Fitting a Minibinder to a Plant O-Methyltransferase Dimerisation Domain

The surface covered by the binder is mostly helical, with methionine, leucine and isoleucine side chains lying between an acidic patch and a group of arginines. It belongs to a plant O-methyltransferase dimerisation domain-containing protein from Brassicaceae, and the 81-residue minibinder meets it mainly through its first and third helices. All structures and binding effects described here are computed, not measured.

Target sequence: MNSTQIPPDEDEEDMLLAMQLIGLRIVPYAIKTAIELDLLEIIAKAGPLGTHLSPLDLASKVAARNPDAPMMIDRLLRLLSAYSVCTCKLVNDKEGKEFRIYGLGKAGRKLIKDEDRFSLASTLRFTNPKFEGDMWYE

Starting binder: MKRLSREQLKERFRRLWRRLLRSNGVLEQFVDEGAEDAVEALEAYVDESGEEDSDTIILTVTAELQFLILDLVAESHEARQ

Predicted starting complex, target first:
């Protein structure tokens, strides 16, 4: 007789909701961390779209001194690849040991700094400064 | 205050975690093993902390295990490729 403050199945739904909400901040925090470490910009500048870098290369480029930095970067970017911030490829070294390399993903392209977009925006303003026809006839 | 036996707590946590993993997009082939890994962490937490409130235990351990969830999400994404 009881009971009825919260029905058992609704109590379980409420617990599941709370558990889901606890995790919501982790992906945005991981994105913020990757941006603060400049990892997406380093990948974007390493070569044309589709260029991939290893966690060791990335740790070197951010001048990380912690010997665990490559492993920490690998874990961070693997997570972000599940959300299209990065792309991930599995490759082998000369000894056959597997490791991952990371490229810029679809969402990651939107998270890199305004420099490329600012350059594109500047180019658009410069190449069409009101009316290109006006410049020719004035 | 909810007080559950150790086995009732483990079963409730396992059930909730299976649903949590599915809702995060974890592939079914990884769900059972992921939930059992989480139960092992819950057992360690209960042994170390002495916490008795079942909801507190579930939420605290879930907060500590976010990387387990994310590893399984990443593994599921890779398996879909």

Each trial modifies the incumbent, the best design so far, and is judged against it. Residues belong to the binder unless marked as the target's.

Trial 1 puts arginine in place of Glu78, in the third helix, and predicted binding is weaker. The glutamate forms salt bridges with target Arg78 and Arg100. The variant cannot be placed reliably, but repulsion between like charges is a plausible cause. Glu78 stays.

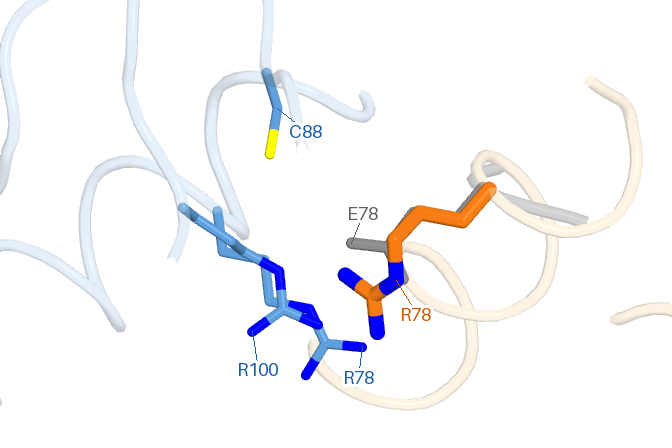
Arginine (orange) in place of Glu78 (gray), with the variant laid onto the earlier design's pose beside target Arg78, Cys88 and Arg100 (blue). The close-ups each come from a single predicted structure, whose polar contacts are dashed; the discussion ignores those that don't recur across predictions.

Trial 2 puts tryptophan in place of Asn24 and isoleucine in place of Leu59, and expected affinity improves. In the first helix, Asn24 has no steady partner, whereas the broad indole ring lies against target Gly23 and Ile26. In the third, Ile59 retains target Met15, Ala18 and Ile22 but gives up target Met19. Added nonpolar burial may explain the gain, although neither mutation is tested alone. Both are carried forward.

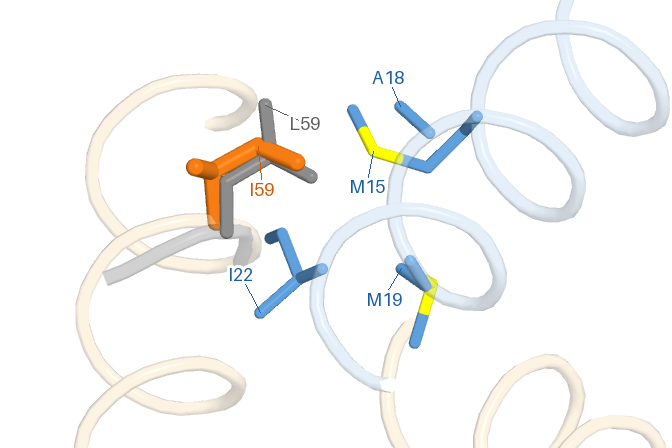
Isoleucine in place of Leu59, with target Met15, Ala18, Met19 and Ile22.

Trial 3 puts leucine in place of Val73 and valine in place of His77, and modelled binding deteriorates sharply. Near the end of the third helix, Val73 rests on target Leu79 and Tyr83, while His77 touches target Ala82 and hydrogen-bonds to the backbone of target Ser81. A valine side chain cannot make that bond, but with no dependable structure and two mutations, the cause remains uncertain. Neither is kept.

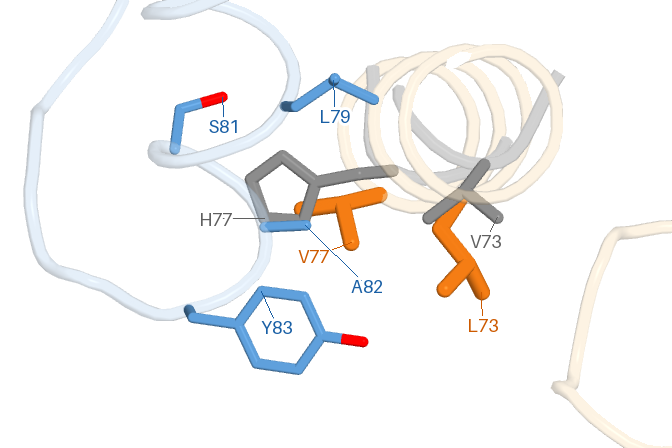
Leucine in place of Val73 and valine in place of His77, with target Leu79, Ser81, Ala82 and Tyr83.

Trial 4 puts histidine in place of Phe67 and asparagine in place of Glu75, and the computed interface is likely worse than the incumbent's. These third-helix residues face arginines: Phe67 lies against target Arg75, and Glu75 grazes target Arg78. The variant's pose is uncertain, so the loss could reflect the more polar ring, the missing negative charge or both. The incumbent stands.

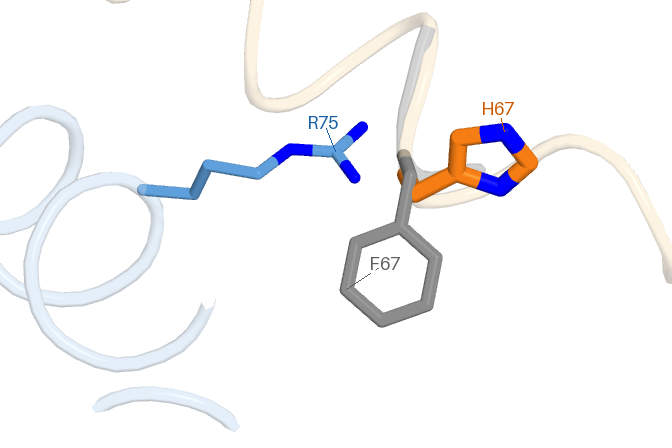
Histidine in place of Phe67, with target Arg75.

Trial 5 puts leucine in place of Ile58, in the third helix, and predicted binding is about the same. Isoleucine touches target Met15 and Met19, while leucine reaches only the former, which suggests that the second contact is dispensable. Ile58 stays.

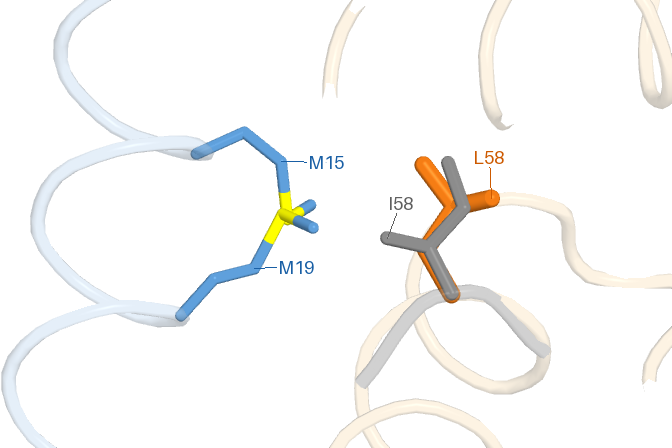
Leucine in place of Ile58, with target Met15 and Met19.

Trial 6 puts asparagine in place of Leu20 and tyrosine in place of Asp55, and expected affinity declines steeply. Leu20, in the first helix, sits among target Leu16, Met19 and Gln20, and Asp55, in the third, meets target Met15. No trustworthy pose emerges to distinguish lost nonpolar packing from crowding by the tyrosine. The pair is discarded.

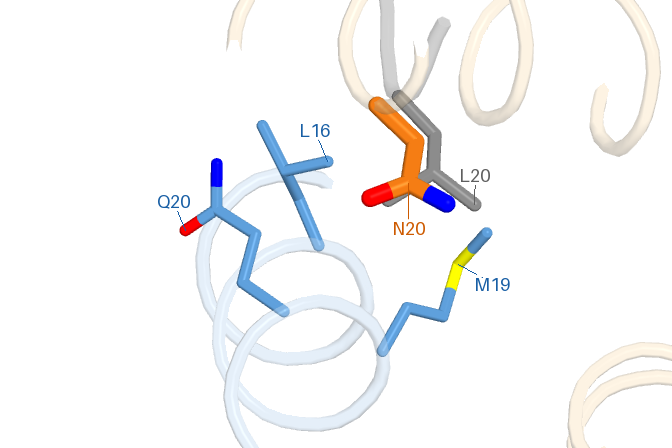
Asparagine in place of Leu20, with target Leu16, Met19 and Gln20.

Trial 7 puts arginine in place of Gln66, and modelled binding deteriorates greatly. The glutamine, midway along the third helix, leans on target Ile26. The variant's contacts are unresolved, but a long, charged side chain probably suits this nonpolar spot poorly. Gln66 stays.

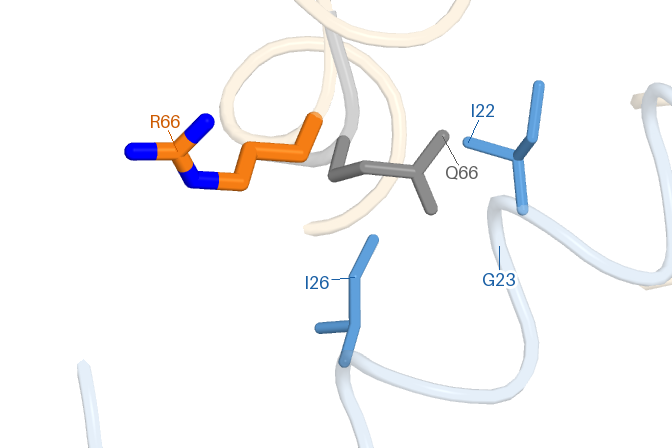
Arginine in place of Gln66, with target Ile22, Gly23 and Ile26.

Trial 8 puts glycine in place of Leu70, in the third helix, and the computed interface is likely better than the incumbent's. Leucine contacts target Ile26 and Leu79. Glycine only brushes the latter, while neighbouring Ile69 takes up the contact with target Ile26. Glycine usually costs both packing and helix stability, so the gain may mean that removing bulk lets the helix settle more favorably. Gly70 is carried forward.

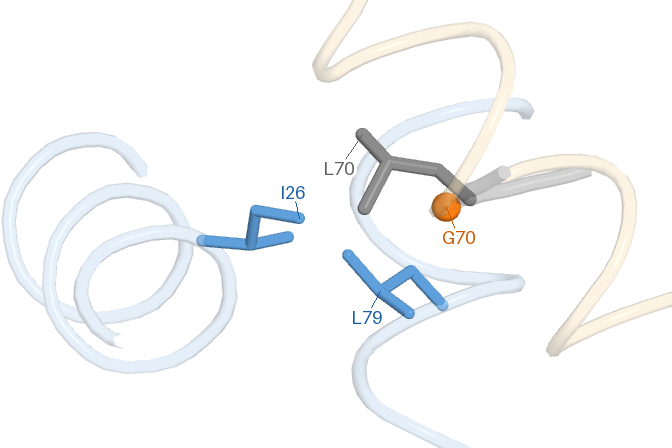
Glycine in place of Leu70, with target Ile26 and Leu79.

Trial 9 puts asparagine in place of Leu20 and isoleucine in place of Val73, and predicted binding is stronger. Asn20 keeps only target Met19 of the leucine's partners, and Ile73 meets target Leu79 and Tyr83 as valine does. Trp24 shifts from target Ile26 to target Leu24, Ile58 loses target Met19, and Ile59 loses target Ala18. These contacts do not readily explain the gain, though the larger isoleucine may fill its site better. Both mutations are kept. Since Asn20 is tolerated here, suspicion for trial 6 falls on Tyr55, albeit in a different background.

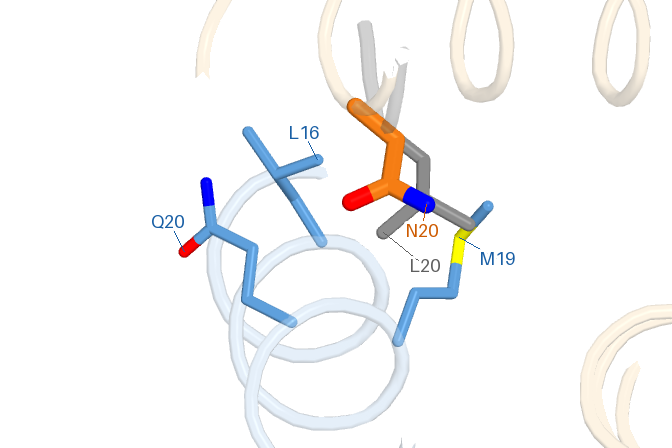
Asparagine in place of Leu20, with target Leu16, Met19 and Gln20.

Trial 10 puts tyrosine in place of Trp17, in the first helix, and expected affinity shows no real departure from the incumbent's. Tryptophan presses against target Met19, which tyrosine scarcely reaches. Small gains and losses elsewhere, including the return of Ile58 to that methionine, may balance out. Trp17 stays.

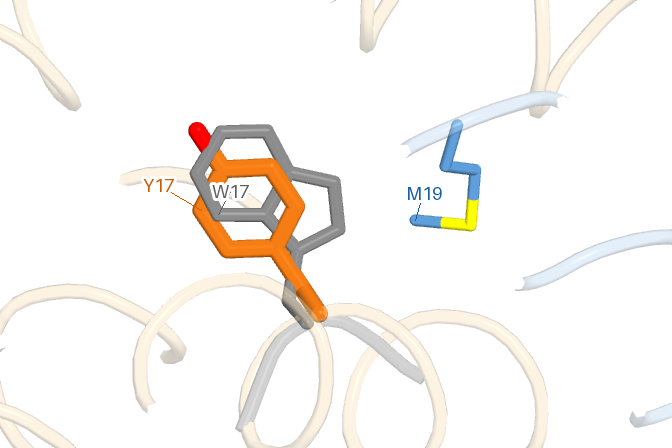
Tyrosine in place of Trp17, with target Met19.

Trial 11 puts lysine in place of Arg19 and leucine in place of Ile73, and modelled binding deteriorates. The broad guanidinium group of Arg19, in the first helix, pairs with target Glu12 and Glu13, whereas lysine pairs only with the former. Leu73 keeps target Leu79 but loses target Tyr83. Either loss could matter, and both mutations are dropped.

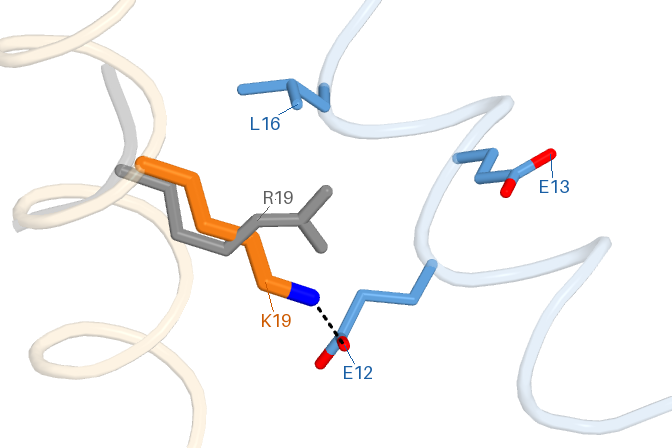
Lysine in place of Arg19, with target Glu12, Glu13 and Leu16.

Trial 12 puts tyrosine in place of Ile69, and the computed interface is likely far worse than the incumbent's. Tyrosine retains target Ile26 and adds target Gly23, while Thr62 replaces Gln66 against target Ile22. The bulky ring may disturb the seating of the third helix, despite the added contacts. Ile69 stays.

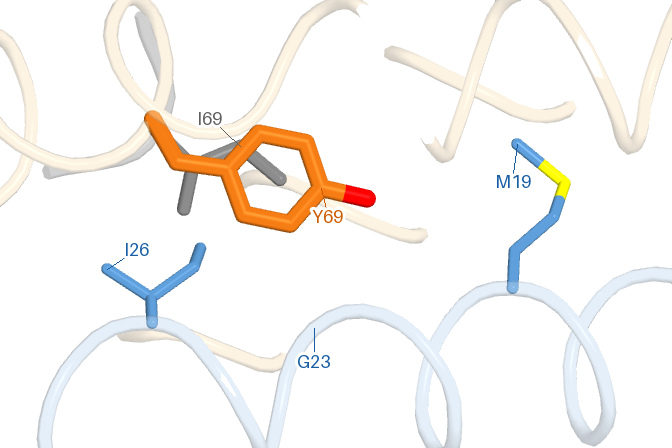
Tyrosine in place of Ile69, with target Met19, Gly23 and Ile26.

Trial 13 puts leucine in place of Trp17, and predicted binding is much weaker. Leucine still touches target Met19, but Arg19 loses its salt bridge to target Glu12, Ser23 its hydrogen bond to target Gln20, and Trp24 its contact with target Leu24, although new contacts form elsewhere. Because tyrosine is tolerated, an aromatic ring here may help position the first helix. Trp17 is retained.

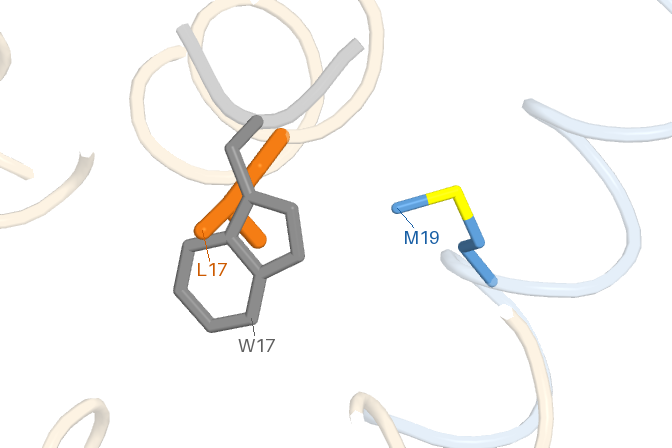
Leucine in place of Trp17, with target Met19.

Trial 14 puts valine in place of Trp17 and phenylalanine in place of Ile69, and expected affinity falls far below the incumbent's. Valine hardly reaches target Met19, while phenylalanine maintains the contact with target Ile26. Removing a ring at position 17 and adding one at 69 each resemble an earlier setback, so either may be responsible. Neither is kept.

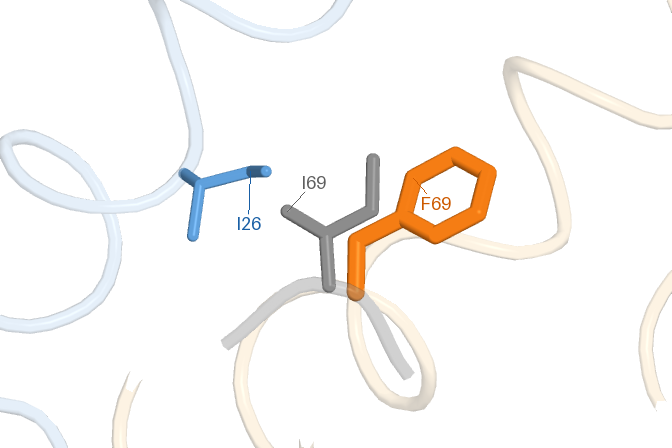
Phenylalanine in place of Ile69, with target Ile26.

Trial 15 puts valine in place of Leu16, in the first helix, and modelled binding deteriorates severely. Leucine nestles among target Glu12, Met15, Leu16 and Met19, and valine no longer reaches target Met15. Its shorter reach and lower helix propensity may both contribute. Leu16 stays.

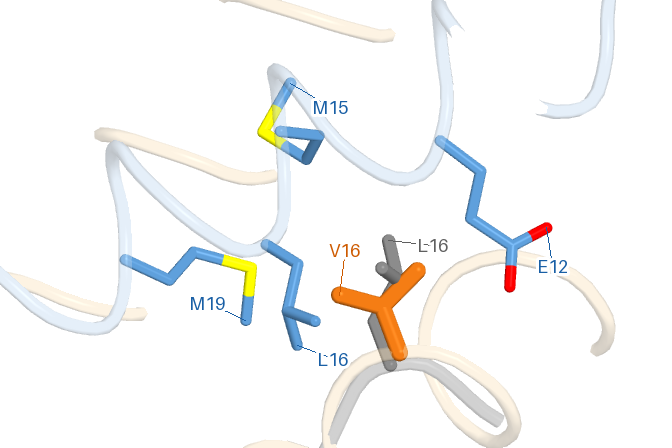
Valine in place of binder Leu16, with target Glu12, Met15, Leu16 and Met19.

Trial 16 puts aspartate in place of Glu75, and the computed interface is likely better than the incumbent's. Where glutamate only skims target Arg78, aspartate forms a salt bridge, and His77 gains packing against target Ser81. The shorter side chain apparently places the same charge more usefully. Asp75 is carried forward.

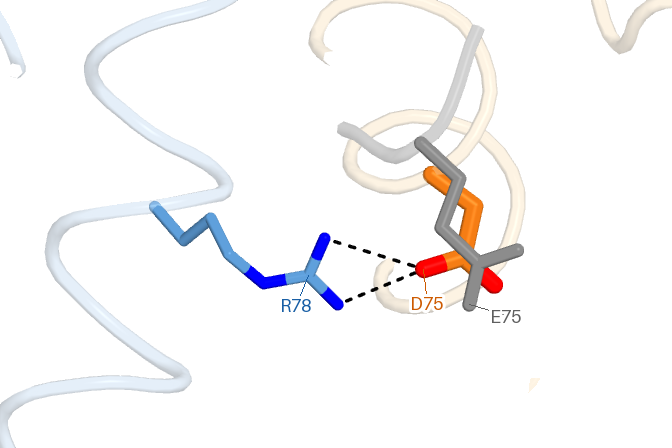
Aspartate in place of Glu75, with target Arg78.

Trial 17 puts valine in place of Gly70, and predicted binding is weaker. Glycine makes only glancing contact with target Ile26 and Leu79, whereas valine sits against target Leu79 and Trp136. As with leucine, bulk here may keep the helix from its preferred seating. Gly70 stays.

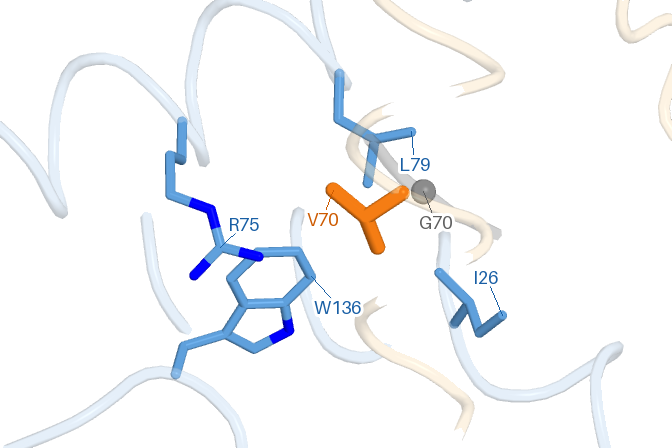
Valine in place of Gly70, with target Ile26, Arg75, Leu79 and Trp136.

The best design overall comes from trial 16 and carries Asn20, Trp24, Ile59, Gly70, Ile73 and Asp75. It is predicted to bind far better than the starting design, and its interface is modelled with confidence.

Final binder: MKRLSREQLKERFRRLWRRNLRSWGVLEQFVDEGAEDAVEALEAYVDESGEEDSDTIIITVTAELQFLIGDLIADSHEARQ

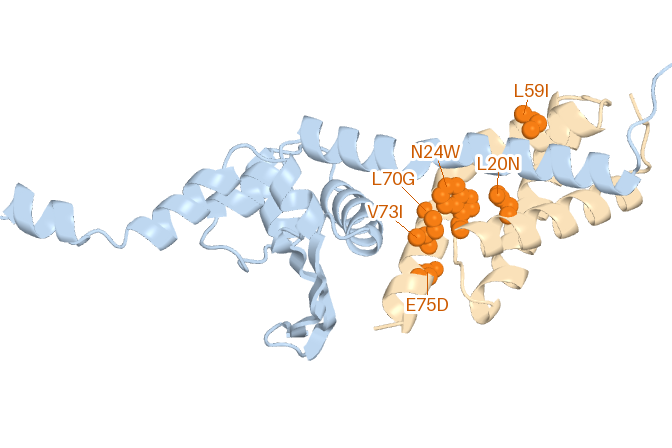
The final complex, with the target pale blue, the binder pale orange and side chains that differ from the start as orange spheres.

Along the first helix, the predictions favor leucine at 16, reaching target Met15 and Met19, and an aromatic ring at 17. They also support arginine at 19 against target Glu12 and Glu13, and tryptophan at 24 over target Gly23, though both are tested only alongside other mutations. The same caution applies to Asn20, Ile59, Ile73 and His77.

Along the third helix, they favor glutamine at 66 and isoleucine at 69 against target Ile26, glycine at 70, and acidic side chains facing the target's arginines, specifically aspartate at 75 and glutamate at 78. They argue against shortening Leu16, an aliphatic residue at 17, arginine at 66 or 78, an aromatic ring at 69, and added bulk at 70.